# Side-chain swaps in a minibinder against a phosphatase-like protein

The target is a phosphatase-like protein from Hyphomicrobiales.

Target sequence: MTETPFLRPVRLPQGIAGELWLGPMPGRRRPFDDDMDDLRARKITRIVSLTSLAEIEEKAPSYAIALGGEINIAIVRFPIADFGIPADEVALFALADEAAQHLSGGGNVFVHCAAGIGRTGTFAICILRALGLKTVEAAALVASAGSGPETDAQKALVDRFQAPTRPRQPAETSP

Starting binder sequence: QDYYARYYRPTDERRRPGLTARRFVRRDDDDDDDDDDRATIYEIERTGPATNRDDLAEFLREFFRSR

The predicted pose of the binder on its target:
């Protein structure tokens, strides 16, 4: 019997230096230290946690304890509301854009919710949209990693994605 | 909140209508202004209805850049 791996890679567009990994919250299905060893082995530079502290305390107590002490990987916490739909999608899109910039700079990102499927897949599609993919292509890549929107609201959210307006850099005059 | 206080200290908090962003740094950091992302927790909390999209995106870009 094949078990679902803790870390599931998302194939990224050519030229993106970093890696995107999806999975359940660390410590939910396996000992927390084993999951953290996997994150370190993949050189994860940023965790995006889409669950509340209360949900983490309930489902992975060792992870909740480590958040108070012993994690050596930077964590961005953005709890998504009880039904997996942020009240304001603009913040989610901006965070997805920032994660896409981290990937482009060579960072390795791990995204989790509880199971690593619905909220995680929704955010991952937004990251790929920020990297320039159309929704259908982004959803297919995330589905190949085993994640994706689980509700109509989540599906509609990824279709509404729009990258924030980026600050214009001073341009060199092109010949 | 005291949840992170044992091992982390708050170093930045920025507020916008509908959003609060907070940064917590591991207490044993060196005096260097080193960007050690491994020891940082960012809390991004929605506190109300949407604001202007470009303003929020700029706010978050500045927040993550400003360590």
């Amino acid at each position: 019997m094949t078990e679902t791996p803790f870390l599931r890679p998302v194939r990224l567009p050519q030229g993106i230096a970093g890696e995107l990994w999806l999975g359940p919250m660390p410590g939910r299905r396996r000992p927390f230290d084993d999951d953290m060893d996997d994150l370190r082995a993949r050189k994860i530079t940023r965790i995006v946690s889409l669950t509340s502290l209360a949900e983490i305390e309930e489902k992975a107590p060792s992870y909740a304890i480590a958040l108070g002490g012993e994690i050596n990987i930077a964590i961005v916490r953005f709890p998504i509301a009880d039904f997996g739909i942020p009240a304001d999608e603009v913040a989610l899109f901006a965070l997805a854009d920032e994660a896409a910039q981290h990937l482009s700079g060579g960072g390795n990102v791990f995204v989790h919710c509880a199971a690593g499927i619905g909220r995680t897949g929704t955010f991952a599609i937004c990251i790929l949209r920020a990297l320039g993919l159309k929704t259908v292509e982004a959803a297919a890549l995330v589905a190949s990693a085993g994640s994706g929107p689980e509700t109509d609201a989540q599906k509609a959210l990824v279709d509404r994605f729009q990258a924030p307006t980026r600050p214009r850099q001073p341009a060199e005059t092109s010949p | 909140q005291d949840y992170y206080a044992r091992y982390y200290r708050p170093t930045d908090e920025r507020r916008r209508p509908g959003l609060t962003a907070r940064r917590f740094v591991r207490r044993d950091d060196d005096d260097d202004d080193d960007d050690d992302d491994r020891a940082t927790i960012y809390e991004i909390e929605r506190t109300g209805p949407a604001t202007n999209r470009d303003d929020l995106a700029e706010f978050l870009r500045e927040f993550f850049r400003s360590r």

All structures and outcomes below are computed predictions, and none has been confirmed by experiment.

## Trial 1: aspartate 54 to arginine

The first swap reverses a charge in the binder's helix. No contacts can be assigned to Asp54, because the starting design has no reliable placement on the target. For the Arg54 variant, the predicted strength of binding grows, and it becomes the template, the design on which further swaps are made.

The binder now adopts a defined pose, yet Arg54 makes no lasting contact with the target, so direct contacts do not explain the gain. One possibility is that a less negative helix sits more easily near the target's acidic Asp97 and Glu98.

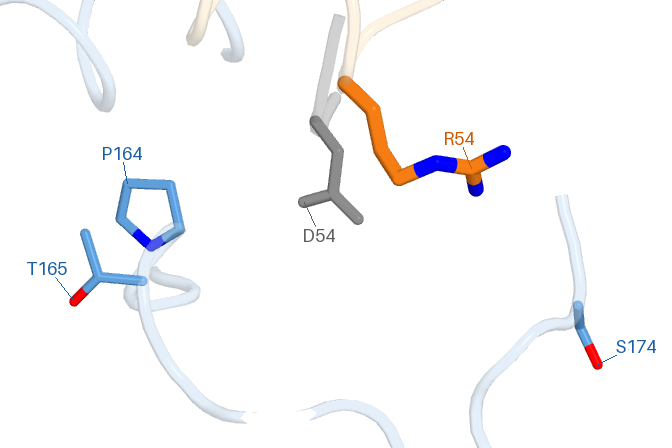
Aspartate 54 to arginine, with the old side chain in gray, the new one in orange and target residues Pro164, Thr165 and Ser174 in blue. Here and below, any dashes link polar atoms that lie close in one sampled model; the discussion ignores those that don't recur across predictions.

## Trial 2: isoleucine 44 to tryptophan

Ile44, in the binder's third strand, forms a backbone hydrogen bond with target Arg77 and rests against target Phe78 and Leu95. Relative to the template, tryptophan here makes the predicted interaction weaker, and Ile44 stays.

The variant cannot be placed with confidence. The bulky indole ring probably fits poorly in a space suited to isoleucine, which could disturb the pairing between binder and target strands.

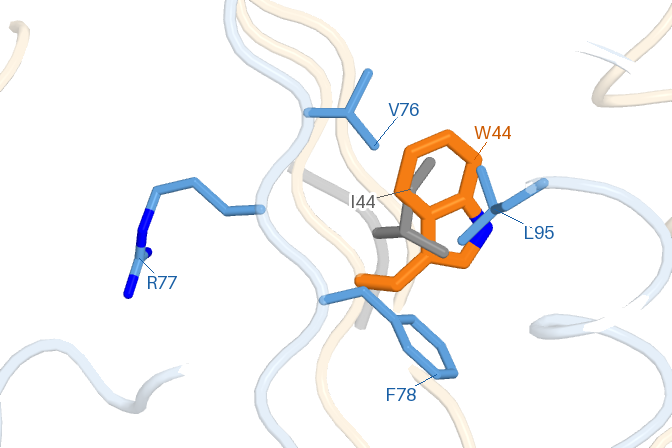
Isoleucine 44 to tryptophan, beside target Val76, Arg77, Phe78 and Leu95.

## Trial 3: leucine 60 to isoleucine

Leu60, in the binder's helix, lies against Ala94 and Leu95 of a target helix. Introduced into the template, isoleucine produces essentially no net change in predicted binding, and the swap is not kept.

Ile60 retains both contacts and also reaches target Glu98. Elsewhere, binder Tyr8 meets target Gly69, while binder Arg26 loses a hydrogen bond to target Asn72. In this template, the gains and losses may roughly cancel.

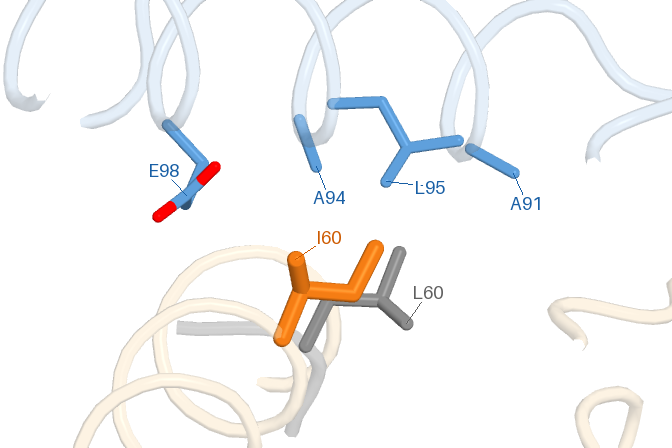
Leucine 60 to isoleucine, with target Ala91, Ala94, Leu95 and Glu98.

## Trial 4: leucine 60 to tryptophan

The same leucine, in contact with target Ala94 and Leu95, is exchanged for a large aromatic residue. Carrying Trp60, the binder is predicted to bind far worse than the template, which keeps Leu60.

No dependable pose emerges. The two helices probably approach too closely to accommodate an indole, however hydrophobic it is.

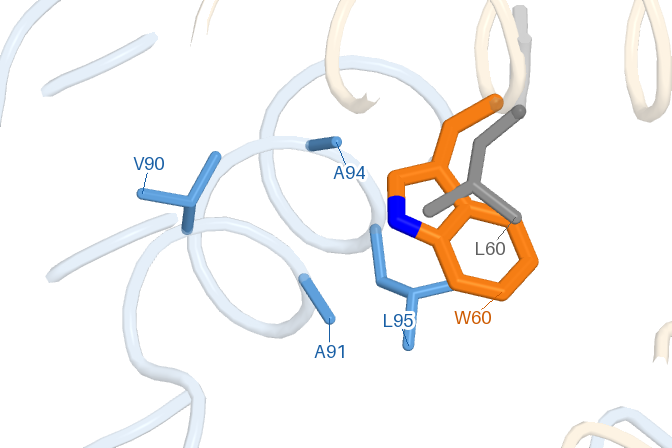
Leucine 60 to tryptophan, overlaid on the earlier design's pose, with target Val90, Ala91, Ala94 and Leu95.

## Trial 5: isoleucine 41 to asparagine

Ile41, in the binder's third strand, only grazes target Leu67 and Ile75. Against the target, the asparagine form is predicted to perform far worse than the template, and it is discarded.

The binder's position becomes uncertain, a larger effect than such light contacts would suggest. Isoleucine branches at its beta carbon and favors extended strands, whereas asparagine is polar and a poor strand former. The swap may therefore loosen the strand that pairs with the target.

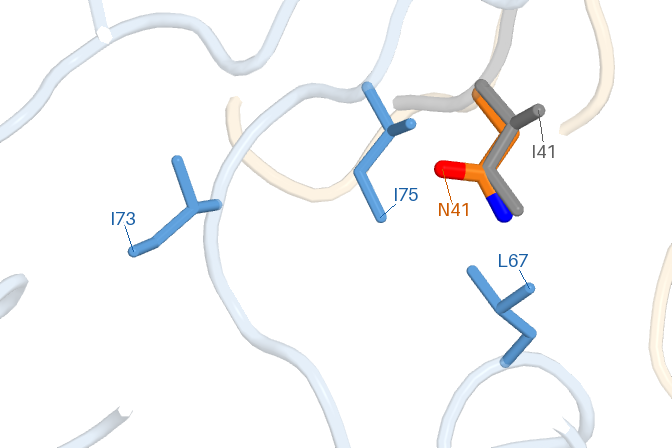
Isoleucine 41 to asparagine, near target Leu67, Ile73 and Ile75.

## Trial 6: tyrosine 4 to methionine and arginine 38 to glutamine

Both swaps fall in binder loops. Tyr4 leans on target Leu67 and hydrogen-bonds to target Arg77, while Arg38 brushes target Asn72. Introducing the pair decreases the binder's predicted affinity, and the template is unchanged.

The model gives no trustworthy arrangement of the complex. Methionine lacks both the ring and the hydroxyl of tyrosine, which could account for the loss, but its effect cannot be separated from that of Gln38.

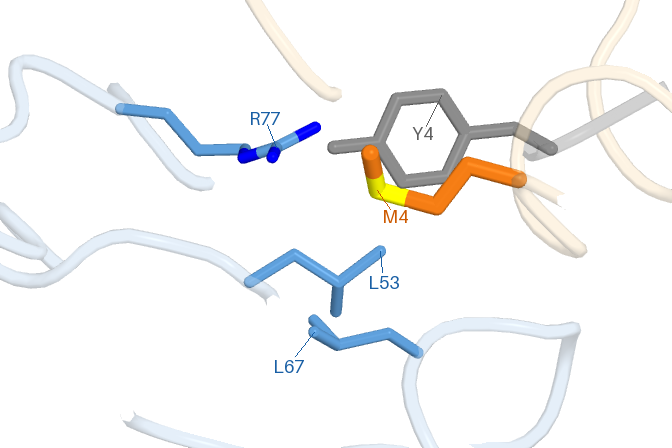
Tyrosine 4 to methionine, with target Leu53, Leu67 and Arg77.

## Trial 7: phenylalanine 64 to leucine

Phe64, near the end of the binder's helix, contacts target Val76, Leu95 and Glu98. For the leucine variant, the computed strength of binding grows greatly, and Leu64 joins Arg54 in the template.

Leu64 keeps target Val76 and Glu98 and trades Leu95 for target Arg46. Binder Ile41 now lies against target Arg77, and binder Ala50 gains a backbone hydrogen bond to target Asp88 and a contact with Val90. In exchange, binder Tyr3 leaves target Leu67 and Gly68, and binder Tyr8 loses its hydrogen bond to the backbone of target Ile71. These scattered changes suggest that a smaller, still hydrophobic side chain lets the whole binder settle differently.

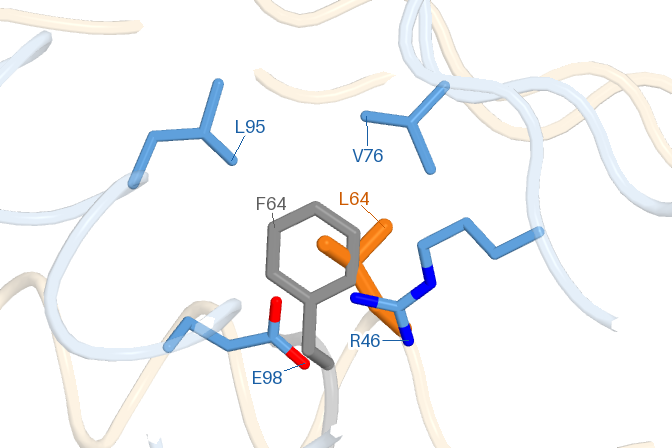
Phenylalanine 64 to leucine, among target Arg46, Val76, Leu95 and Glu98.

## Trial 8: isoleucine 44 to valine

In the new template, binder Ile44 pairs its backbone with target Arg77 and touches target Phe78. Valine shortens the side chain by one carbon. Relative to the template, this makes the modelled interaction much weaker, and Ile44 is retained.

The variant has no well-defined pose. Valine is an excellent strand former, so the likelier cause is a loss of hydrophobic reach toward Phe78. Together with the tryptophan result, this points to a narrow size preference.

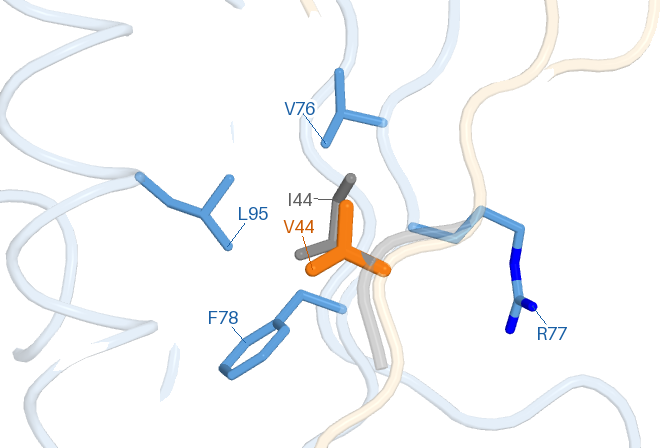
Isoleucine 44 to valine, beside target Val76, Arg77, Phe78 and Leu95.

## Trial 9: tyrosine 7 to aspartate and arginine 38 to phenylalanine

In the binder's loops, Tyr7 covers target Gly68, and Arg38 makes glancing contact with target Asn72. Introduced into the template, the two swaps produce a large loss in predicted binding, and neither is carried forward.

New contacts cannot be reliably assigned. Glycine leaves backbone exposed for a flat ring to rest on, a role that aspartate would fill poorly. The pair also adds net negative charge to a binder that approaches target Glu70. Either swap, or both, could be responsible.

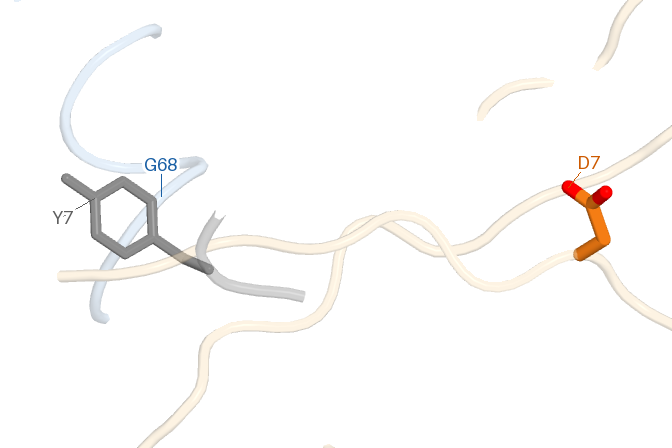
Tyrosine 7 to aspartate, overlaid on the earlier design's pose, with target Gly68.

## Trial 10: leucine 60 to isoleucine, alongside Leu64

The swap from trial 3 is repeated in the current template, where binder Leu60 touches target Ala94, Leu95 and Glu98. Carrying Ile60, the binder is now expected to bind far worse than the template, so leucine remains.

This time no convincing pose is found. Binder positions 60 and 64 lie one helical turn apart, and the fit reached with Leu64 may leave less room for isoleucine's branch close to the backbone. A swap tolerated in one sequence can thus be costly once a neighbor changes.

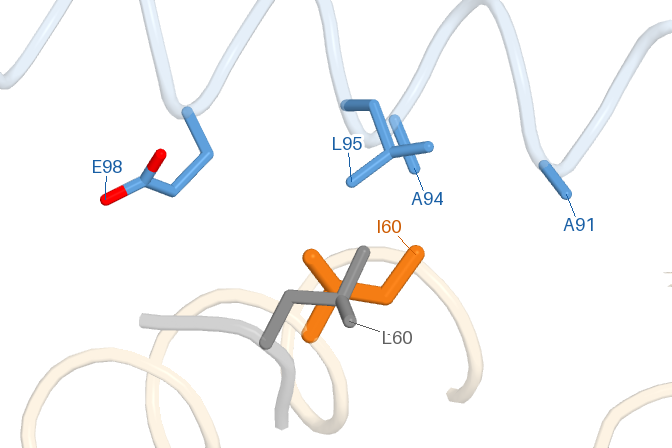
Leucine 60 to isoleucine, facing target Ala91, Ala94, Leu95 and Glu98.

## Trial 11: aspartate 37 to glycine

Asp37 ends a run of aspartates in a binder loop and has no persistent contact with the target. In the prediction, the glycine form performs on a par with the template and is not adopted.

Gly37 just skims target Ala74. The position appears peripheral enough that removing a charge and adding flexibility matter little.

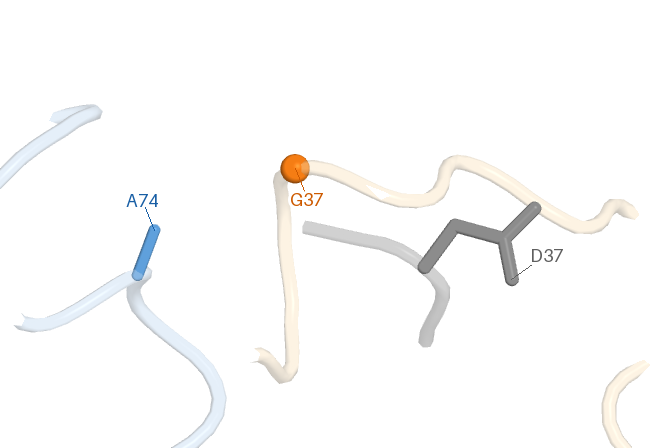
Aspartate 37 to glycine, with the old binder overlaid on the new pose, near target Ala74.

## Trial 12: alanine 50 to phenylalanine

Ala50, in the loop before the binder's helix, touches target Val90 and hydrogen-bonds through its backbone to target Asp88. Introducing phenylalanine sharply decreases the predicted affinity, and the template keeps Ala50.

Phe50 preserves the hydrogen bond but loses Val90. Binder Arg53 moves onto that valine, giving up target Phe93 and Ala94 and its salt bridge with target Asp97. Binder Tyr3 regains target Leu67, and binder Arg38 pairs its backbone with target Ile73, apparently without compensating. The large ring probably displaces the start of the binder's helix.

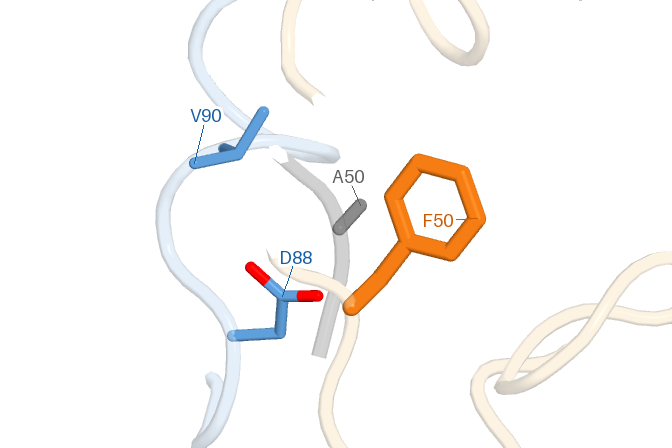
Alanine 50 to phenylalanine, with target Asp88 and Val90.

## Trial 13: isoleucine 44 to aspartate and arginine 46 to leucine

Both swaps lie in the binder's third strand. Ile44 bonds to the backbone of target Arg77 and meets Phe78, while binder Arg46 rests on target Ala87 and Asp88. For the double variant, the predicted strength of binding shrinks severely, and both swaps are dropped.

The binder loses its defined placement. Aspartate puts a charge against a hydrophobic surface and is unfavorable in strands, so it is a plausible cause given the sensitivity of position 44. The contribution of Leu46 is not isolated.

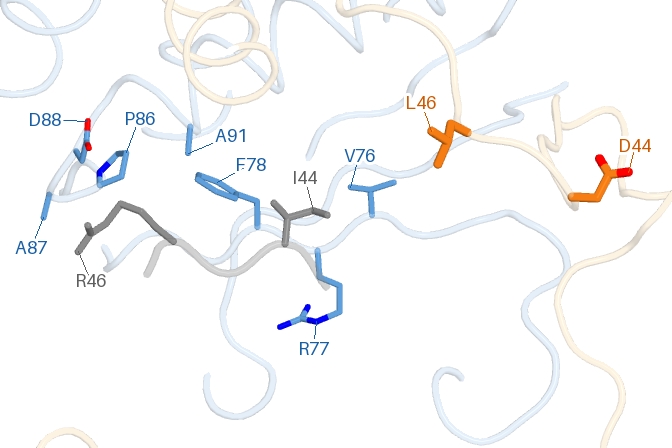
Isoleucine 44 to aspartate and arginine 46 to leucine, overlaid on the earlier design's pose, with target residues including Arg77, Phe78, Ala87 and Asp88.

## Trial 14: aspartate 37 to glycine and arginine 46 to proline

Binder Asp37 has no steady partner on the target, and binder Arg46, late in the third strand, contacts target Ala87 and Asp88. Relative to the template, the two swaps make the predicted interaction stronger, and both are carried forward.

Pro46 sits against target Phe78, Gly37 lightly touches target Asn72, and binder Tyr3 recovers target Leu67. Since Gly37 alone is neutral in the same template, proline probably supplies the gain, although the two may cooperate. Its compact nonpolar ring suits an aromatic face and may also stiffen the chain where the strand gives way to a loop.

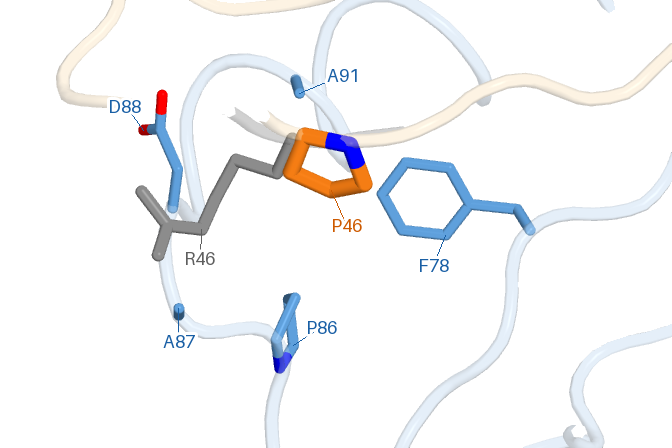
Arginine 46 to proline, with target Phe78, Pro86, Ala87, Asp88 and Ala91.

## Trial 15: arginine 22 to serine and glutamate 43 to aspartate

Arg22, in the binder's second strand, makes no sustained target contact, and Glu43, in the third, only brushes target Leu53 and Arg77. Introduced into the template, the swaps produce a loss in predicted binding and are not kept.

Asp43 nevertheless forms a salt bridge with target Arg77, and binder Arg26 gains a hydrogen bond to the backbone of target Gly69. These contacts do not explain the result. The swaps may destabilize the binder's own sheet, but neither is tested alone.

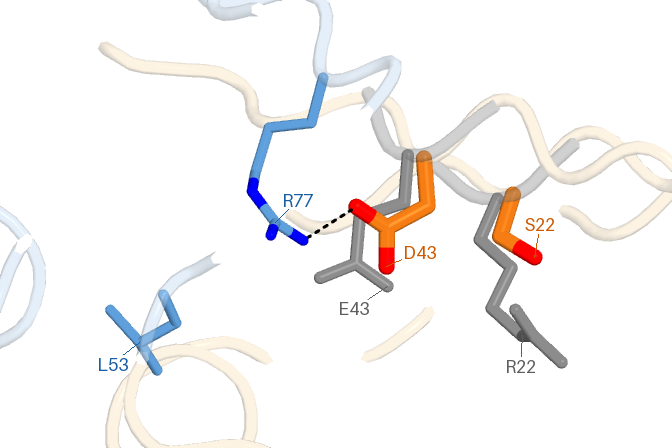
Glutamate 43 to aspartate and arginine 22 to serine, with target Leu53 and Arg77.

## The combined swaps

The best design overall is the template from trial 14, which is predicted to bind far better than the starting design. It carries aspartate 37 to glycine, arginine 46 to proline, aspartate 54 to arginine and phenylalanine 64 to leucine, and its interface is modelled with confidence.

Final binder sequence: QDYYARYYRPTDERRRPGLTARRFVRRDDDDDDDDDGRATIYEIEPTGPATNRRDLAEFLREFLRSR

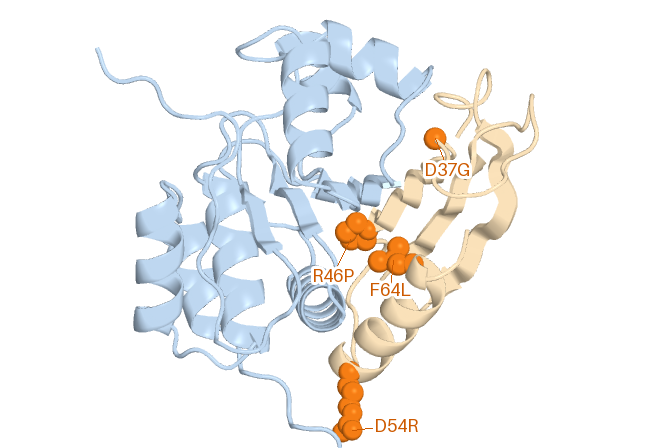
The final complex, with the target in pale blue, the binder in pale orange and side chains that differ from the start as orange spheres.

## What the predictions favor against this target

The predictions favor a binder strand that pairs with the target's, with the backbone of binder Thr40, Tyr42 and Ile44 bonding along target Ile75 and Arg77. Isoleucine is preferred at binder positions 41 and 44 over every alternative tried, and proline at 46 adds a compact contact with target Phe78.

They also favor a closely fitted helix. Binder Leu56, Ala57 and Leu60 cover the surface around target Ala94, and Leu64 reaches target Arg46, Val76 and Glu98. Leucine suits both 60 and 64. A small residue at 50 appears to let binder Arg53 keep its salt bridge with target Asp97, and arginine is preferred to aspartate at 54 despite lacking a steady contact. Elsewhere, binder Tyr3, Tyr4 and Tyr7 lay aromatic side chains over target Leu67 to Gly69, and binder Arg26 forms a salt bridge with target Glu70.

The predictions disfavor large aromatic residues at binder positions 44, 50, 60 and 64, asparagine at 41, and even the conservative valine at 44 or, once Leu64 is present, isoleucine at 60. Replacing Tyr4 or Tyr7, or placing aspartate at 43 or 44, also looks unfavorable, although that evidence comes only from paired swaps.